# Fitting an antibody to a Rap1a immunity protein domain

The surface this antibody covers is a patch of helices and adjoining loops, rich in charged side chains, on a Rap1a immunity protein domain-containing protein from Betaproteobacteria.

Target sequence: MPHIHRSHFTWNLLRAAAAALALGLACNAASAMTLREMRALEKSDKKQGENYINYFLVGAMEGALEAHNQAVRNGAKPSICLNGRRLEPHMARSLFDTELKRNVGVYEADMSVQLVIANALTTVYAC

Starting antibody Fv: VH: QVQLQESGPGLVKPSQTLSLTCTVSAYSIISGLFWNWIRQHPGKGLEWIGYISSRGSTNYNPSLKSRVTISRDTSKNQFSLKLSSVTAADTAVYYCARDGIQGFFDSWGQGTTLTVSS VL: DIQMTQSPSSLSASVGDRVTITCRASQNIRNKLAWYQQKPGKVPKPLIYSADMLQSGVPSRFSGSGSGTDFTLTISSLQPEDVATYFCHQDYSGLHTFGAGTKLELK

Predicted complex (target, then binder):
Amino acid sequence: MPHIHRSHFTWNLLRAAAAALALGLACNAASAMTLREMRALEKSDKKQGENYINYFLVGAMEGALEAHNQAVRNGAKPSICLNGRRLEPHMARSLFDTELKRNVGVYEADMSVQLVIANALTTVYAC
Amino acid sequence: QVQLQESGPGLVKPSQTLSLTCTVSAYSIISGLFWNWIRQHPGKGLEWIGYISSRGSTNYNPSLKSRVTISRDTSKNQFSLKLSSVTAADTAVYYCARDGIQGFFDSWGQGTTLTVSS
Amino acid sequence: DIQMTQSPSSLSASVGDRVTITCRASQNIRNKLAWYQQKPGKVPKPLIYSADMLQSGVPSRFSGSGSGTDFTLTISSLQPEDVATYFCHQDYSGLHTFGAGTKLELK
């Protein structure tokens, strides 16, 4: 078995396996805030918990938009159309709250806050 | 449909500990969010006593905190209230209730009357 | 601690009347307000959550409004079965408090 041939093939598999492992670890380490965790924060510290949730929602909104924009750059069909509008940070809480309260029975405690705000964006700014 | 049912002794002597249990059916208490105790004095309004979360953390009404313990038994799908050093002022109907994702008490037990009398 | 001031404490109205019950919070609670109906000898029943959202199975003559500190429950056309005591409830930051209740009776 030639060293170069086995080395080339095994190096590509090792690089692919390392990339898959890194993605798996990143997914586990970046676990999203659940609705359960968000409700617990609301109850634990009035002002600090509320501020943390608001900052998280801004990040989730901006992250969802960037993920959508990257998917569109890679050929996905657009599902969020801002039509020249700019998302302001304060809008994240309103988008989240409206989506959650208007969709009784859709969301469960272990679903992510990210999922709620992503769905809100596609609903409010539907193409 | 989630169902909650309170059980307890009905009558307790002053200075003793009141102990109530809420049995939850058709829904796991570890799948929920907050499991609450609420009471209503005769002819009066509602008073929140406290909760235990699905993760086991507790929060109590500050006016009762020194006398209240809320606990759970996940194997029996139950949560319980202990209120120590009771007086006639603790006579009330006691309810258990679920606080879910929408942030209100969406499911209530039928209530159980607890009388404190010598 | 957040106090809920509910008014009136009681009222009498005729069938078909528009009924308005108010709650005022001692501080901003955003929309973290619910309304409950309690008929004599019964458990409280949720009517309204998040200040203005009608619970499933509740008649459309019930509505809620308000945000921040001032909240209103409205019955657009009173029916005989609406005789009950009504409570508001806040859950801002995990310390739950209720209004003292409004006893609604028929004239």

Numbering is sequential along each chain. Antibody residues are marked VH or VL, and unmarked residues belong to the target. All structures and outcomes here come from modelling, with no experimental test. Each round starts from, and is compared with, the best design so far.

## 1. What happens with aspartate in place of both VL Gln27 and VL Asn31?

The pair is predicted to improve binding and is carried forward. In CDR-L1, VL Gln27 has no lasting target contact and VL Asn31 only grazes Lys101. The aspartates form salt bridges with Lys46 and Lys101, respectively, so the gain plausibly comes from pairing opposite charges.

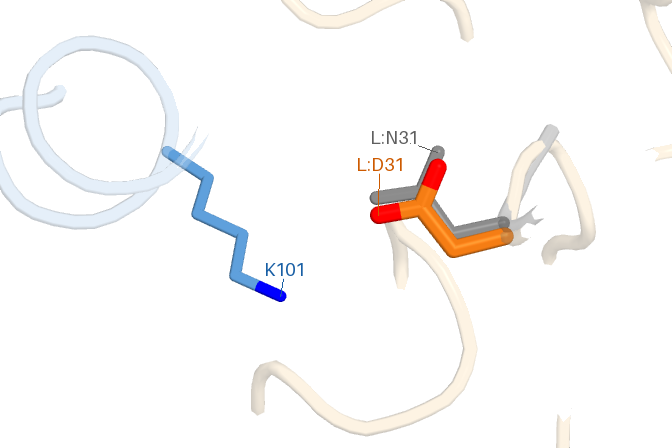
Aspartate in place of VL Asn31 beside Lys101, with the old side chain gray, the new one orange and target residues blue. Here and below, any dashes link polar atoms that lie close in one sampled model; the discussion ignores those that don't recur across predictions.

## 2. How does isoleucine in place of VL Asp31 fare with lysine in place of VL Tyr92?

The design ranks far worse and is dropped. The mutations remove the VL Asp31 bridge to Lys101 and a CDR-L3 tyrosine that rests against Lys46 and hydrogen-bonds to Glu50. With no reliable model of the new complex, neither can be singled out.

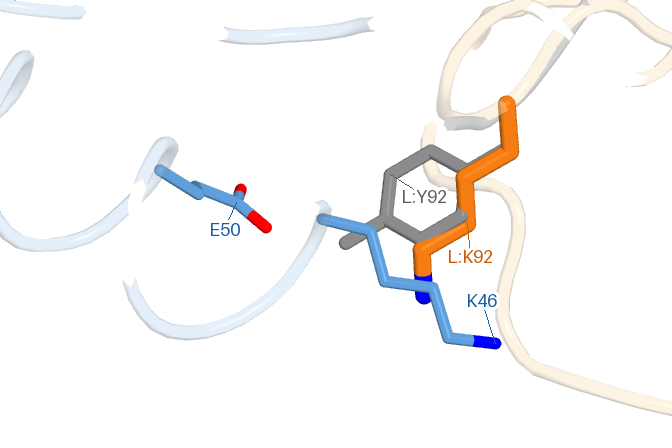
Lysine in place of VL Tyr92, overlaid on the earlier pose with Lys46 and Glu50.

## 3. What about glutamate in place of VH Leu33, with lysine in place of VL Tyr92?

This pair is predicted to impair binding severely and is discarded. VH Leu33, in CDR-H1, lies against Arg36, Arg39 and Ala109. Losing its nonpolar surface along with the tyrosine ring may be costly, but the variant settles into no dependable pose.

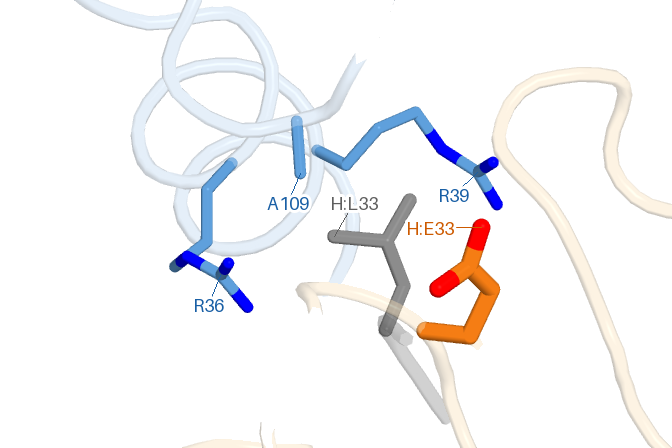
Glutamate in place of VH Leu33, overlaid on the earlier pose with Arg36, Arg39 and Ala109.

## 4. What comes of isoleucine in place of VL Asp31 and glutamate in place of VL His96?

Predicted binding strengthens, and this becomes the best design so far. VL Ile31 trades the Lys101 salt bridge for contact with Asp97. In CDR-L3, VL Glu96 turns histidine's hydrogen bond to Lys43 into a salt bridge. That charge pairing may help offset the bridges lost at VL Asp31 and, elsewhere, between VL Asp27 and Lys46.

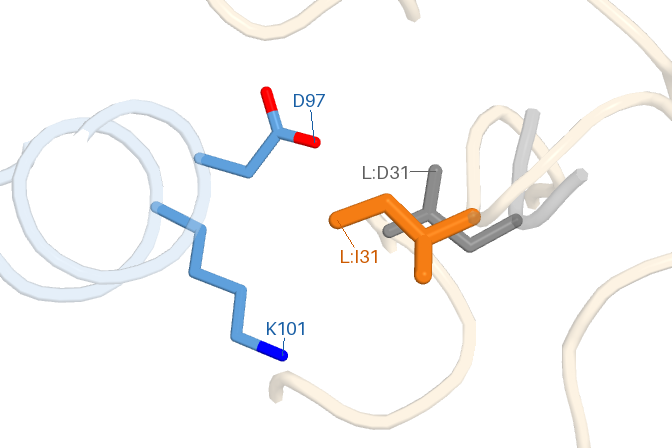
Isoleucine in place of VL Asp31, with Asp97 and Lys101.

## 5. Does anything change with methionine in place of VH Ile30 and arginine in place of VL Tyr49?

The ranking is about the same, and neither is kept. Both residues at VH position 30 merely brush Arg36. In the framework, VL Arg49 preserves tyrosine's hydrogen bond to the Lys101 backbone and its contact with Val104, which may explain the tolerance.

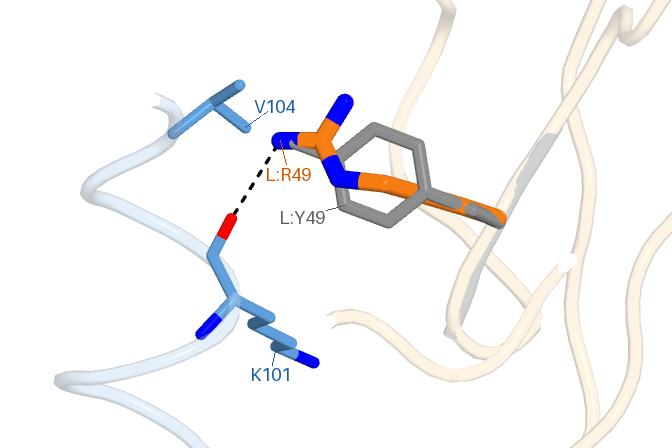
Arginine in place of VL Tyr49, with Lys101 and Val104.

## 6. What follows from serine in place of VH Phe34 and histidine in place of VL Gly94?

Binding is predicted to weaken sharply, so both are dropped. The VH Phe34 ring lies against Arg39 and Lys43, while VL Gly94 makes a backbone-to-backbone hydrogen bond with Lys43. Serine could leave a hollow and histidine could crowd the loop, though no trustworthy pose shows either.

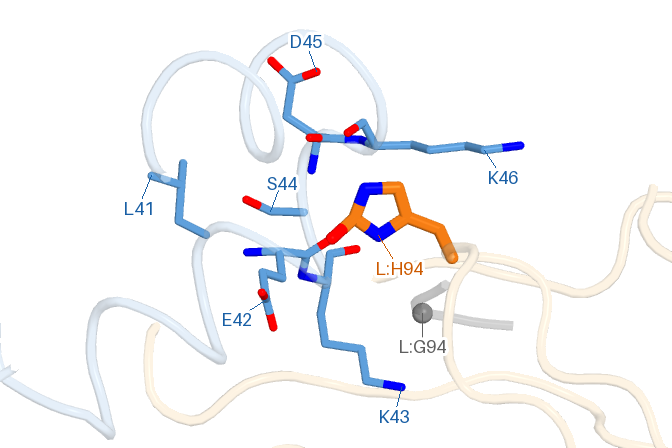
Histidine in place of VL Gly94, beside the target stretch from Leu41 to Lys46.

## 7. How do arginine in place of VH Tyr51 and glycine in place of VH Ser54 compare?

These CDR-H2 mutations rank worse and are set aside. VH Arg51 touches Lys43 as tyrosine does, but brings a like charge close to it. VH Gly54 lacks serine's hydrogen bond to Arg36. VH Asp99 also loses its salt bridges to Arg39 and Lys43, suggesting a wider disturbance.

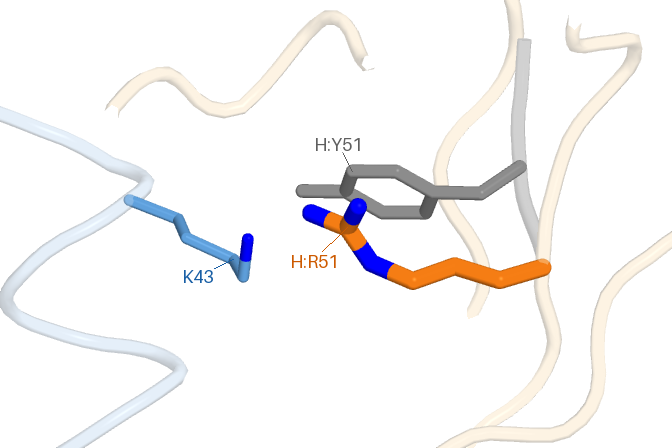
Arginine in place of VH Tyr51, next to Lys43.

## 8. What does glutamine in place of both VH Tyr51 and VH Ile101 do?

It is predicted to impair binding greatly and is not retained. VH Tyr51 flanks Lys43, and VH Ile101, in CDR-H3, nestles among Leu35, Leu100, Glu108 and Ala109. Polar glutamine probably suits that largely nonpolar niche poorly, but the variant's pose is too uncertain to confirm this.

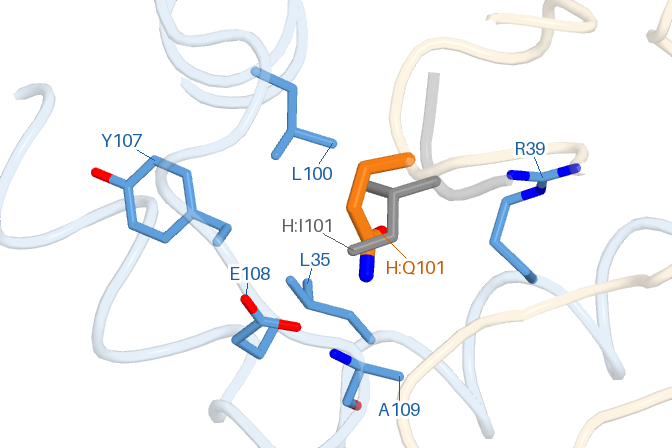
Glutamine in place of VH Ile101, among Leu35, Arg39, Leu100, Tyr107, Glu108 and Ala109.

## 9. What happens with leucine in place of VH Phe34 and glutamate in place of VH Arg55?

The variant ranks far worse and is abandoned. VH Arg55 lies against Arg36 despite their like charges, so glutamate looks chemically reasonable. Leucine, however, lacks the flat ring that meets Arg39 and Lys43. No credible pose emerges to separate the effects.

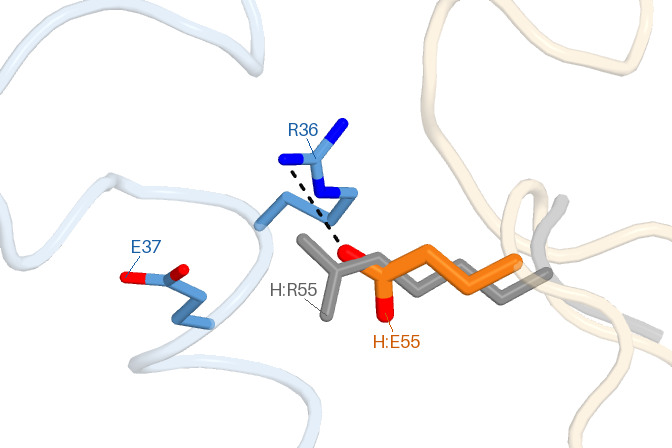
Glutamate in place of VH Arg55, near Arg36 and Glu37.

## 10. How do glutamate in place of VH Leu33 and lysine in place of VL Tyr92 fare on the current design?

They are predicted to strengthen binding, giving a new best design so far. VH Glu33 replaces leucine's nonpolar contacts with a salt bridge to Arg39. VL Lys92 turns tyrosine's hydrogen bond to Glu50 into a salt bridge and leans on Glu42, while VL Ser93 and VL Gly94 gain hydrogen bonds to Asp45.

The same pair ranks far worse in round 3. Only VL Ile31 and VL Glu96 differ here, so its value appears to depend on one or both.

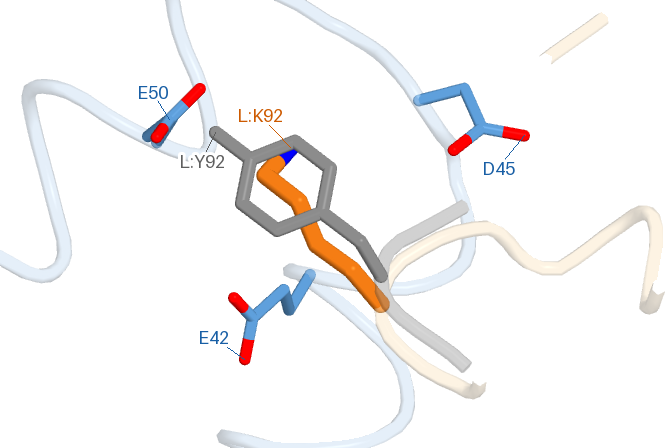
Lysine in place of VL Tyr92, with Glu42, Asp45 and Glu50.

## 11. What about leucine in place of VH Glu33 and asparagine in place of VL Ile31?

Restoring these starting residues is predicted to weaken binding, and neither stays. VH Leu33 regains its contacts with Arg36, Arg39 and Ala109 but gives up the salt bridge. VL Asn31 only skims Asp97, against which isoleucine sits. Either loss could matter.

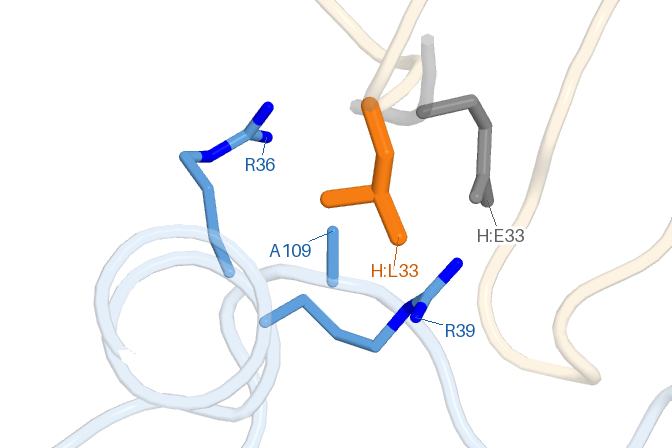
Leucine in place of VH Glu33, with Arg36, Arg39 and Ala109.

## 12. What results from glycine in place of VH Phe34 and tryptophan in place of VH Gln102?

The design ranks far worse and is rejected. Glycine removes the ring beside Arg39 and Lys43, and bulky tryptophan replaces a CDR-H3 glutamine that hydrogen-bonds to the Leu100 backbone. Lacking a reliable pose, a cavity or a clash remains conjecture.

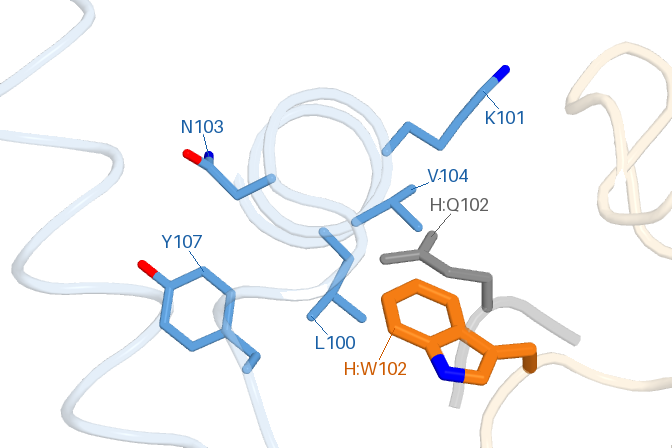
Tryptophan in place of VH Gln102, near Leu100, Lys101, Asn103, Val104 and Tyr107.

## 13. How does proline in place of VH Tyr51 fare with lysine in place of VL Arg30?

Predicted binding is greatly impaired, and the pair is dropped. VH Pro51 loses tyrosine's contact with Lys43 and may distort the backbone. VL Lys30 pairs with Glu50, whereas arginine bridges to Glu42 and Asp97 and lies against Arg93. Keeping the charge does not keep the partners.

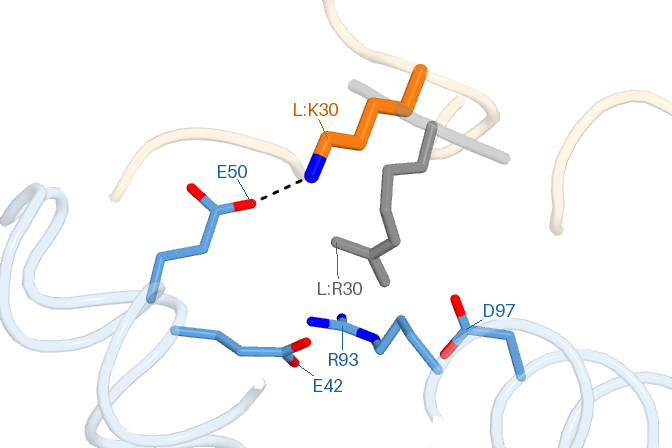
Lysine in place of VL Arg30, with Glu42, Glu50, Arg93 and Asp97.

## 14. What does serine in place of both VH Gly32 and VH Gly103 do?

Predicted binding is essentially unchanged, and the glycines stay. These positions make only glancing contact before and after, mainly with Arg36 and Arg39, respectively, so small side chains seem to fit while adding little.

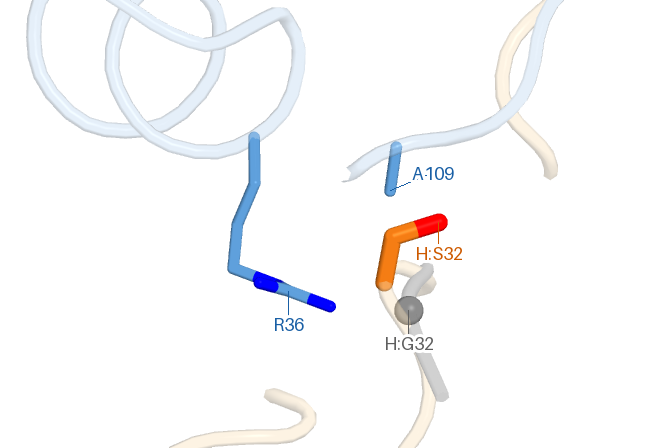
Serine in place of VH Gly32, near Arg36 and Ala109.

## 15. What comes of arginine in place of VH Ile101 and lysine in place of VH Gln102?

They rank far worse and are discarded. The original residues meet Leu35 and Ala109 and hydrogen-bond to the Leu100 backbone. Positive charges may sit badly in this nonpolar niche near Arg39, though the model finds no convincing pose.

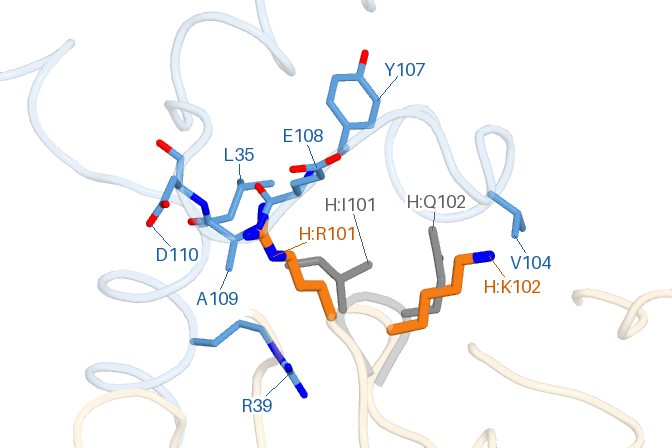
Arginine in place of VH Ile101 and lysine in place of VH Gln102, overlaid on the earlier pose near Leu35, Arg39, Val104 and Ala109.

## 16. What happens with glycine in place of VH Ser31 and asparagine in place of VL Ile31?

Binding is predicted to weaken, so neither is adopted. VH Gly31 loses the backbone hydrogen bond to Arg36, and VL Asn31 makes only faint contact with Asp97. Round 11 shares this asparagine and also ranks worse, which hints that isoleucine is preferable without isolating it.

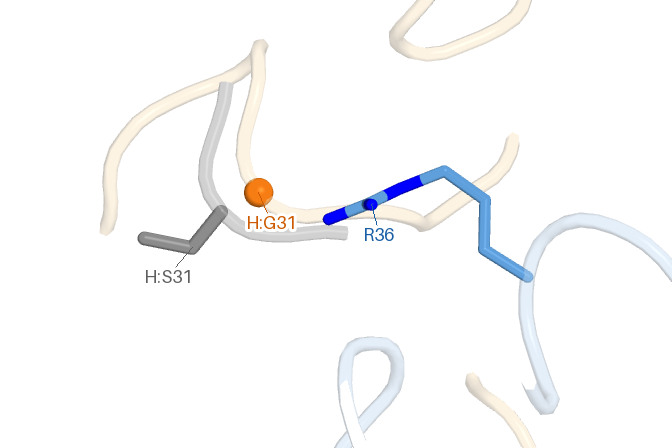
Glycine in place of VH Ser31, beside Arg36.

## What does this target want from a binder?

The best design overall comes from round 10. It carries VH Glu33 and VL Asp27, Ile31, Lys92 and Glu96, ranks far better than the start and has a confidently predicted interface.

Final sequence: VH: QVQLQESGPGLVKPSQTLSLTCTVSAYSIISGEFWNWIRQHPGKGLEWIGYISSRGSTNYNPSLKSRVTISRDTSKNQFSLKLSSVTAADTAVYYCARDGIQGFFDSWGQGTTLTVSS VL: DIQMTQSPSSLSASVGDRVTITCRASDNIRIKLAWYQQKPGKVPKPLIYSADMLQSGVPSRFSGSGSGTDFTLTISSLQPEDVATYFCHQDKSGLETFGAGTKLELK

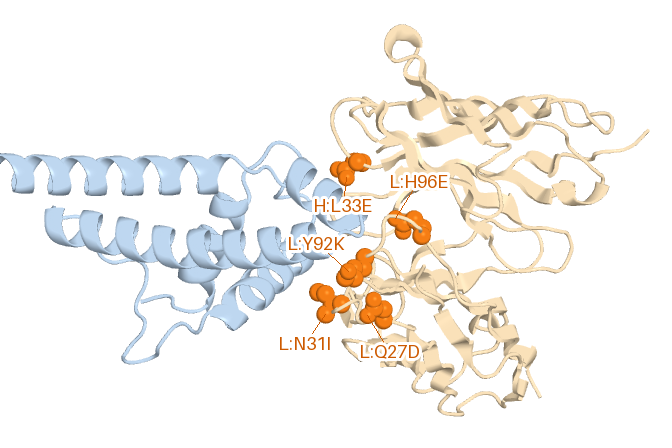
The whole final complex, with the target pale blue, the antibody pale orange and side chains that differ from the start as orange spheres.

The predictions favor acidic side chains around Arg39 and Lys43, supplied by VH Glu33, VH Asp99, VL Asp91 and VL Glu96, with VL Asp52 facing Lys101. The target's acids are met by basic residues: VL Lys92 at Glu50, and VL Arg30 at Glu42 and Asp97.

They also favor keeping the rings of VH Phe34 and VH Tyr51 against Lys43, nonpolar VH Ile101 against Leu35 and Ala109, and VL Ile31 against Asp97. VH Ser31 and VH Ser54 supply hydrogen bonds to Arg36, as VH Gln102 does to the Leu100 backbone.

The models argue against removing those rings, adding positive charge beside Lys43, making VH position 101 polar or enlarging VL Gly94. Because mutations come in pairs, each preference is an inference, and a pair that ranks poorly in one design can rank well in another.